# Reading a nanobody interface on a Chloroflexota phosphatase

The starting design is a 126-residue nanobody that rests CDR2 and CDR3 against a phosphotyrosine protein phosphatase I domain-containing protein from Chloroflexota. All structures and binding effects here are computed, and it would take experiments to confirm them.

Target: MACYPGTCLPFVTCYDPNGGSTFMANILIVCTANICRSPVAEAILRDRLSNQGLDGWQVGSAGTWASAGQLASYYSVEIMAEQDLDITGHTSKPVDDKLLGESDLILCMELGHVEALKTEFPQYTSRIYPLSEMTGQLYSIHDPYGEPRPAYEKMVAELTQLIEDGLPRIIKLARNNEEKRLDGKGD

Starting nanobody: QVQLVESGGGLVQAGGSLRLSCAASGRTFGIIGMGWYRQAPGKQRELVAAINNDGFPKYGDFVKGRFTISRGNAKNTVYLQMNSLSVEDTAVYYCAATKSYFFPSRGSSRSGSFYWGQGTQVTVSS

Backbone model:
């Protein structure tokens, strides 16, 4: 019985069979150019959230140095296709105040991205983390730009492992921050 | 402390070209991006072009292919080739350098690692 008649807790007893659909968290992945690393991490995270029944959650990506409208790099597209994840529709976009403000969790590829965003947008500090911190680590993920395919393979494997291992914390942080925003205390 | 010295500004007829240069000196270790902003009277400072250490350029929307930013060799120097100039391009052009990953589209940053030149006037006559 989801609701027990006569309980002292009527306000917390409403059953939601679609738990993920009542929370529509927005997650933003940030790298430098938004062509090599963050489109890959975006696609992997979206896929893994779907596997957890969180299809309604939104995942996007942006770059601290991005021009709008660039496709994901050839090797990133190729390796992701081998894993049955299509990123050919990706177009790069610059990070800005609107994207950050709409996001409940912001996950950066590099520690320098984290520091730069916290400095320029201190109002969003509580939402900004390096991706590596989702597994309890603290390091920057190497940019394979300009390197041969094996560097991209290493990057994809590293991102896959970080996202899979860090998924519980990613979900917890994004959900908590969405709740604060919806309660009107998301300062 | 980083010092930025601009050169190449001046008066030019509409349709003409100018080439700006900027050299960084002083404590230049850790500069990861350099570029140009401009400010016309009564307007906010806006990004014209920037280039990072990997050679990735970015441009303000108004540039529309008319300007090209490039790096000098290992001397912390950037160049801005400005072609097809119009009266709307009249402004003070400021060189900027940053040790931060963020290079804003507007002409202000909260980072203490963002540095400005004194500016060079570009005037386009009709």
């Amino acid at each position: 019985m989801a609701c027990y008649p006569g309980t002292c807790l009527p306000f917390v007893t409403c059953y939601d069979p679609n738990g993920g659909s009542t929370f529509m968290a927005n997650i933003l992945i940030v790298c430098t150019a938004n062509i090599c690393r963050s489109p890959v991490a975006e696609a992997i995270l979206r896929d893994r959230l779907s596997n957890q029944g969180l299809d309604g959650w939104q995942v996007g990506s942006a770059g601290t140095w991005a021009s709008a409208g660039q496709l994901a790099s050839y090797y990133s597209v190729e390796i992701m296709a081998e894993q049955d994840l299509d990123i050919t529709g990706h177009t790069s976009k610059p990070v800005d105040d609107k994207l950050l403000g709409e996001s409940d969790l912001i996950l950066c590829m590099e520690l320098g991205h984290v520091e730069a965003l916290k400095t320029e947008f201190p109002q969003y500090t509580s939402r900004i983390y390096p991706l590596s911190e989702m597994t309890g680590q603290l390091y920057s993920i190497h940019d394979p730009y300009g390197e041969p395919r094996p560097a991209y393979e290493k990057m994809v494997a590293e991102l896959t492992q970080l996202i899979e291992d860090g998924l519980p914390r990613i979900i917890k942080l994004a959900r908590n921050n969405e709740e604060k925003r919806l309660d009107g205390k998301g300062d | 402390q980083v010092q930025l010295v601009e050169s190449g500004g001046g008066l030019v007829q509409a349709g003409g070209s100018l080439r700006l240069s900027c050299a960084a000196s002083g404590r230049t270790f850790g500069i990861i991006g350099m570029g140009w902003y401009r400010q016309a009277p009564g307007k906010q400072r806006e990004l014209v072009a920037a280039i990072n250490n990997d050679g990735f350029p970015k441009y303000g929307d108004f540039v529309k292919g008319r300007f090209t930013i490039s790096r000098g060799n290992a001397k912390n120097t950037v160049y801005l080739q400005m072609n097809s100039l119009s009266v709307e391009d009249t402004a003070v052009y400021y060189c900027a350098a940053t040790k931060s990953y963020f290079f804003p589209s507007r002409g202000s940053s909260r980072s203490g690692s963002f540095y400005w030149g004194q500016g060079t006037q570009v005037t386009v006559s009709s």

Numbering is sequential along each chain, not an antibody scheme. Binder residues A50, N52, K58 and F103 gather around the target's W65. On one side, binder F56 lies against target I35 and Y145. On the other, binder F102 meets target V95, E120 and F121, while binder residues 109 to 111 hydrogen-bond to E120. This design is our first reference, the running best from which each mutant is made and against which it is judged.

## 1. F to N at position 102, R to K at position 110

In CDR3, F102 covers the target's V95 and F121 patch, and R110 lies along target T119, E120 and P122, bonding to E120. The mutant is a poorer predicted binder. It has no reliable pose, so lost nonpolar packing is only a guess, and neither swap can be singled out.

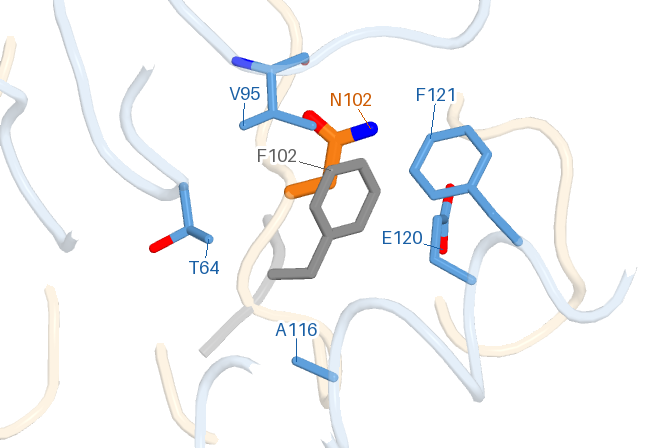
F to N at 102 near target V95, E120 and F121, with the old side chain gray, the new one orange and target residues blue. Throughout, dashed lines are the polar contacts of just the one model drawn; the text goes by what most predictions agree on, which may be fewer bonds.

## 2. F to I at position 103

F103, in CDR3, leans on target W65. This swap is predicted to improve binding greatly, and the mutant becomes the reference. I103 keeps the W65 contact and adds a backbone-to-backbone hydrogen bond with target T64, which binder F102 now touches too. The smaller, branched side chain probably lets the loop settle closer.

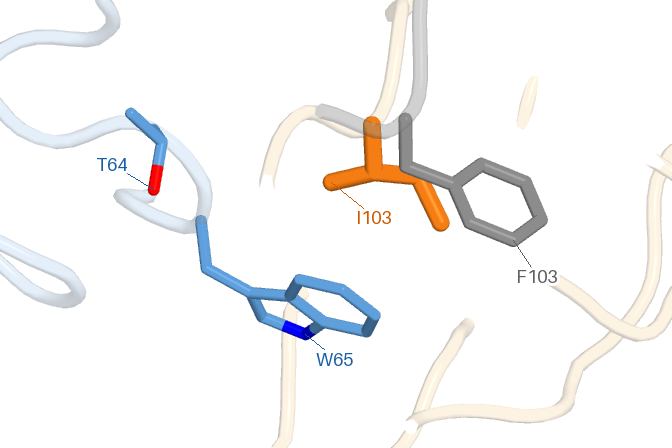
F to I at 103, with target T64 and W65.

## 3. P to R at position 57, Y to I at position 101

P57 in CDR2 only grazes target W65, while Y101 in CDR3 spans target E110, G112 and H113. The pair is expected to reduce affinity. R57 stays peripheral, I101 retains only H113 of those three, and binder residues 109 to 111 lose hydrogen bonds to target E120. CDR3 may have shifted, though either swap could be responsible.

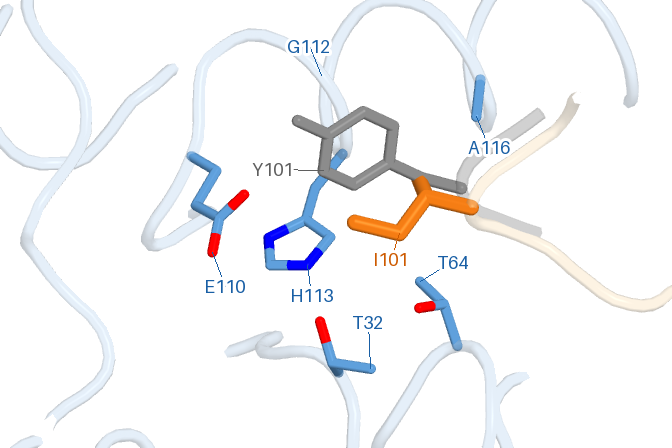
Y to I at 101, with target E110, G112 and H113.

## 4. D to W at position 54, F to H at position 102

D54 in CDR2 sits near the like-charged target D143, and F102 contacts target T64, V95, E120 and F121. By the model, this mutant is far less likely to bind, and its placement is uncertain. Any relief of charge repulsion may be outweighed by tryptophan's bulk or by a more polar ring on a greasy patch.

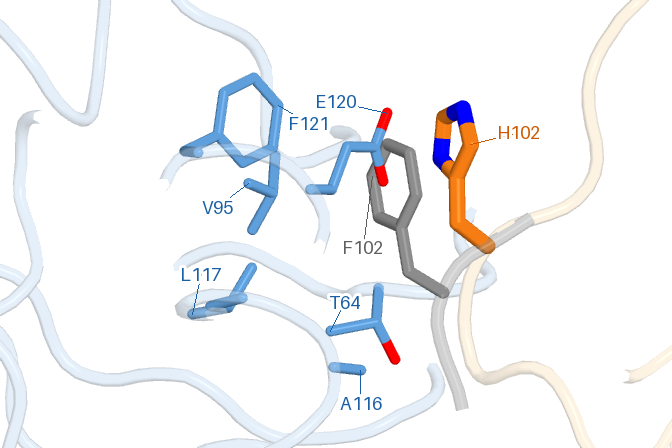
F to H at 102, with target V95, L117, E120 and F121.

## 5. A to L at position 50, Y to S at position 101

The small A50 of CDR2 abuts target W65, and Y101's ring reaches target E110, G112 and H113. Together the swaps are predicted to destabilize the complex severely. L50 still touches W65, but S101 keeps only backbone bonds, and binder Y59, I103 and S109 lose their hydrogen bonds to target S67, T64 and E120, respectively. Leucine may be wedging the surfaces apart.

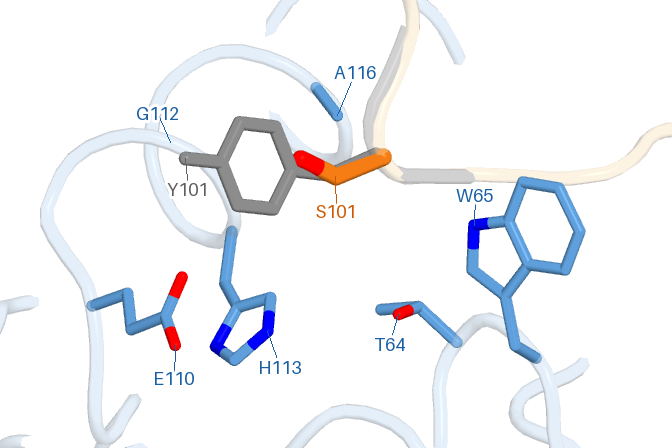
Y to S at 101, with target T64, W65 and H113.

## 6. Y to S at position 101

Now Y101, whose backbone bonds to target T64, changes alone. Predicted binding is about the same, and the reference stands. S101 preserves that bond and touches target H113, although binder S111 loses its bond to target E120. The ring seems dispensable, which points to L50, alone or in combination, as the previous mutant's problem.

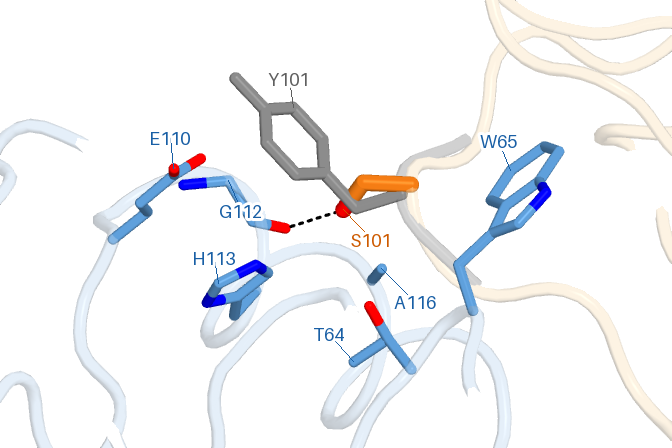
Y to S at 101, with target T64, E110, G112 and H113.

## 7. I to L at position 51

I51 in CDR2 hardly reaches target W65. Expected affinity is essentially unchanged, so isoleucine stays. Leucine is just as marginal a contact, and the binder's S111 bond again goes without apparent cost.

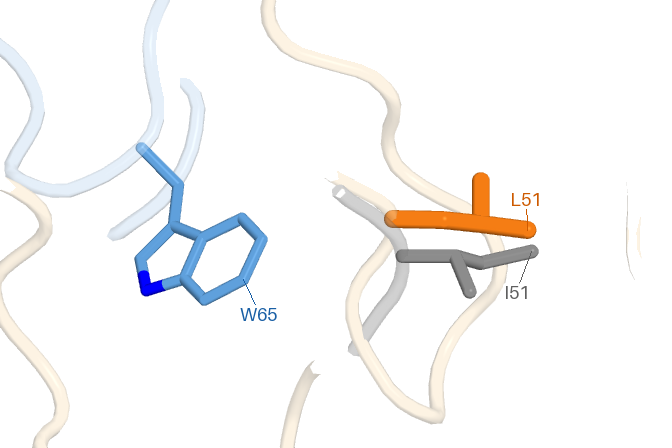
I to L at 51, with target W65.

## 8. N to R at position 52

N52 belongs to the CDR2 wall around target W65. The model finds the mutant about as likely to bind, and it is not kept. R52 also reaches target T32, and binder Y101 gains a backbone bond to W65 while the S111 bond disappears. The cost of ordering a long, charged side chain may offset the added contact.

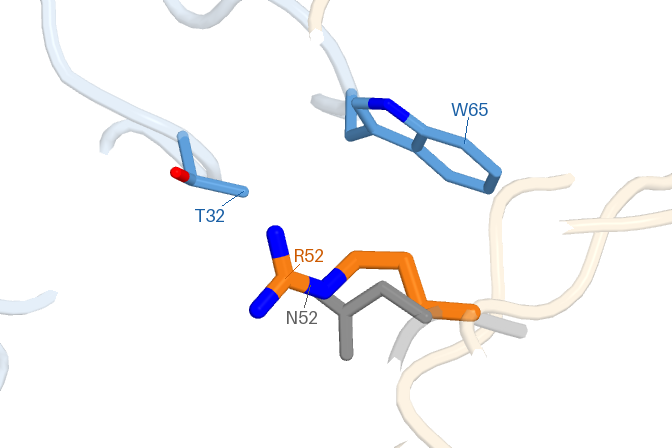
N to R at 52, with target T32 and W65.

## 9. S to V at position 100

S100 in CDR3 just brushes target W65 and A116. Valine is predicted to impair binding. It packs against A116 and T119 on the target's helix, but neighboring Y101 trades target G112 for T32, and the S111 bond is lost. The contacts do not clearly explain the result.

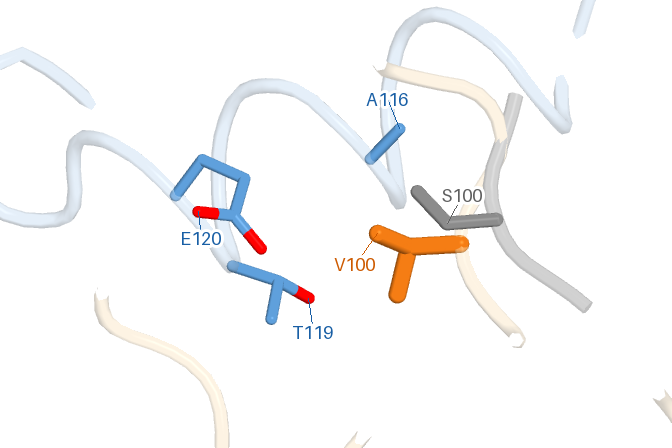
S to V at 100, with target A116, T119 and E120.

## 10. Y to R at position 59, I to P at position 103

Both residues hydrogen-bond through their backbones, Y59 of CDR2 to target S67 and I103 to target T64. The result is a far poorer predicted binder. Both bonds vanish, along with bonds from binder S109 and R110 to target E120. Proline lacks an amide hydrogen and constrains the loop, making it a plausible cause, but R59 may contribute.

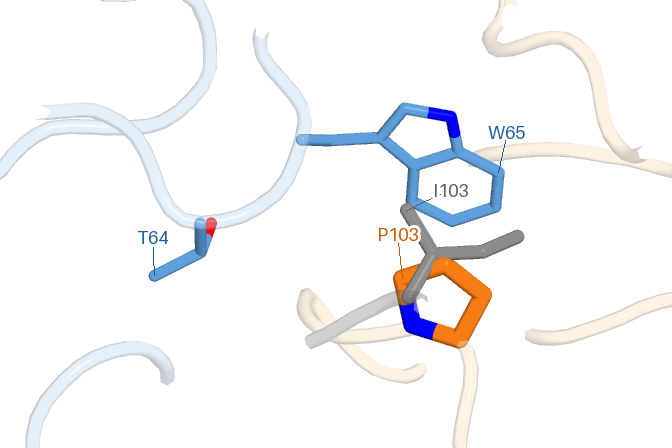
I to P at 103, with target T64 and W65.

## 11. Y to G at position 101, F to L at position 102

These adjacent CDR3 rings cover the target's surface around H113 and around V95 and F121. Replacing both is expected to reduce affinity sharply. No dependable pose emerges; glycine may loosen the loop while leucine fills the patch less well.

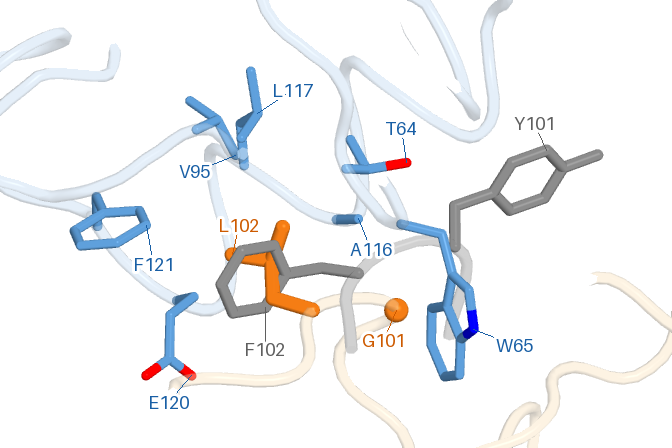
Y to G at 101 and F to L at 102, with target T64, W65, V95 and F121.

## 12. F to Y at position 56, P to T at position 57

F56 rests on target A33, I35 and Y145, with P57 at the edge of the interface. The swaps are predicted to stabilize the complex, and both enter the reference. Y56 keeps those contacts, adds target T32 and D143, and hydrogen-bonds to D143. Binder Y101 gains a backbone bond to target W65 as S111 loses its own to E120. With T57 still peripheral, a hydroxyl meeting a carboxylate is the appealing explanation, though it is not tested alone.

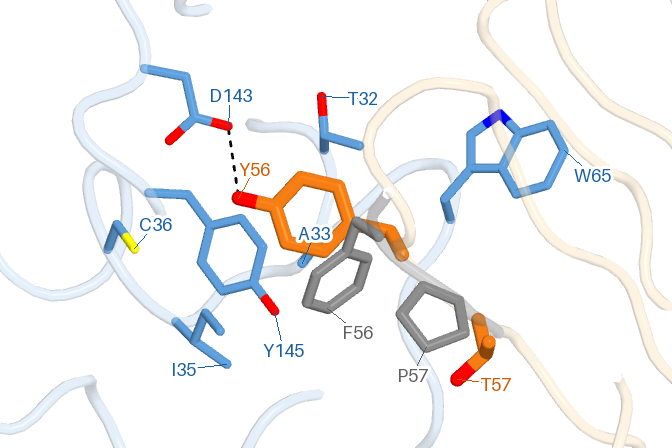
F to Y at 56 and P to T at 57, with target I35, W65, D143 and Y145.

## 13. Y to H at position 59, F to Y at position 102

Y59 holds target S67 through its backbone, and F102 now lies against target T64, V95, L117, E120 and F121. This mutant is a better predicted binder and takes over as the reference. H59 and Y102 make the same contacts as their predecessors, leaving the gain unexplained and attributable only to the pair.

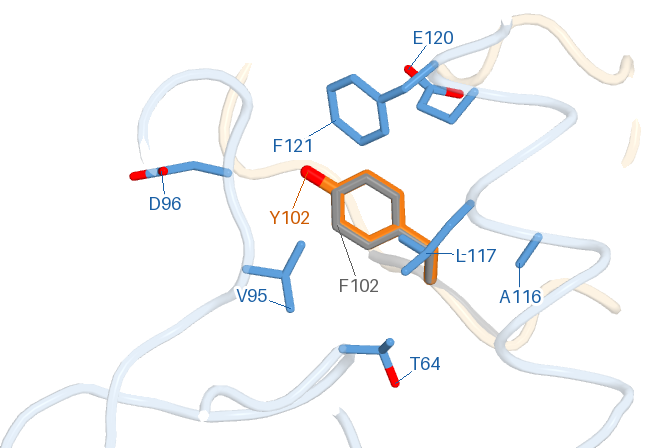
F to Y at 102, with target V95, D96, L117, E120 and F121.

## 14. T to M at position 57, Y to N at position 102

T57 skims target W65 and S67, while Y102 fills the largely nonpolar patch. Binding becomes less likely, by the model. M57 remains marginal, but N102 loses target V95, E120 and F121, suggesting that a short amide cannot replace the ring.

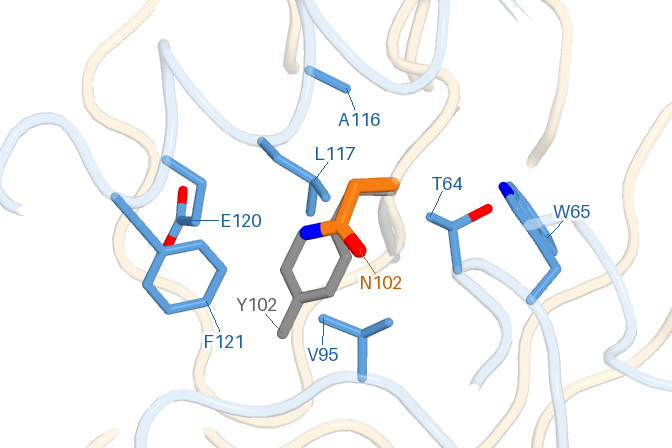
Y to N at 102, with target T64, V95, L117 and F121.

## 15. H to S at position 59

H59 bonds to target S67 through its main chain. Predicted affinity holds about level, and histidine is retained. Serine makes the same bond, so this side chain seems to have some latitude.

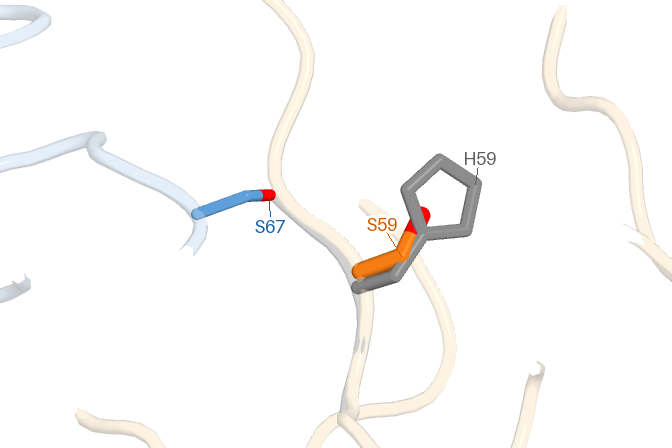
H to S at 59, with target S67.

## 16. Y to M at position 56

Y56 touches target T32, A33, I35 and Y145 and bonds to D143. The swap is predicted to impair binding. M56 loses I35 and D143, and binder T98 comes off target W65. A flexible thioether apparently substitutes for neither the flat ring nor its hydroxyl.

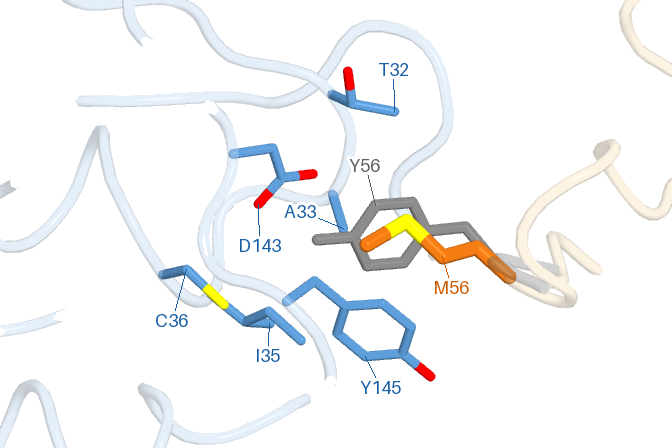
Y to M at 56, with target I35, D143 and Y145.

## The final design and what the target wants

The best design is mutant 13, a far better predicted binder than the start, with a confidently modelled interface. It carries Y56, T57, H59, Y102 and I103.

Final nanobody: QVQLVESGGGLVQAGGSLRLSCAASGRTFGIIGMGWYRQAPGKQRELVAAINNDGYTKHGDFVKGRFTISRGNAKNTVYLQMNSLSVEDTAVYYCAATKSYYIPSRGSSRSGSFYWGQGTQVTVSS

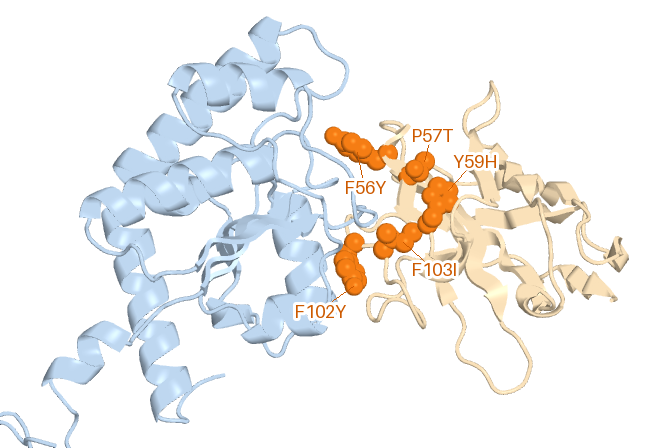
The final complex, with the target pale blue, the binder pale orange and side chains changed from the start as orange spheres.

The predictions favor a binder that surrounds target W65 while making backbone bonds to T64 and S67. Isoleucine at binder position 103 suits this arrangement and is the only swap to give a gain on its own. They also favor two aromatic anchors: tyrosine at 56, reaching target D143, and a ring at 102 over target V95, L117 and F121. Binder S109 and R110 hold target E120, whereas the S111 bond is expendable.

Binder positions 51, 52, 59 and 101 each tolerate at least one alternative. The predictions argue against valine at 100 and methionine at 56 and, on the less direct evidence of paired swaps, against bulk at 50, proline at 103, and asparagine, histidine or leucine at 102.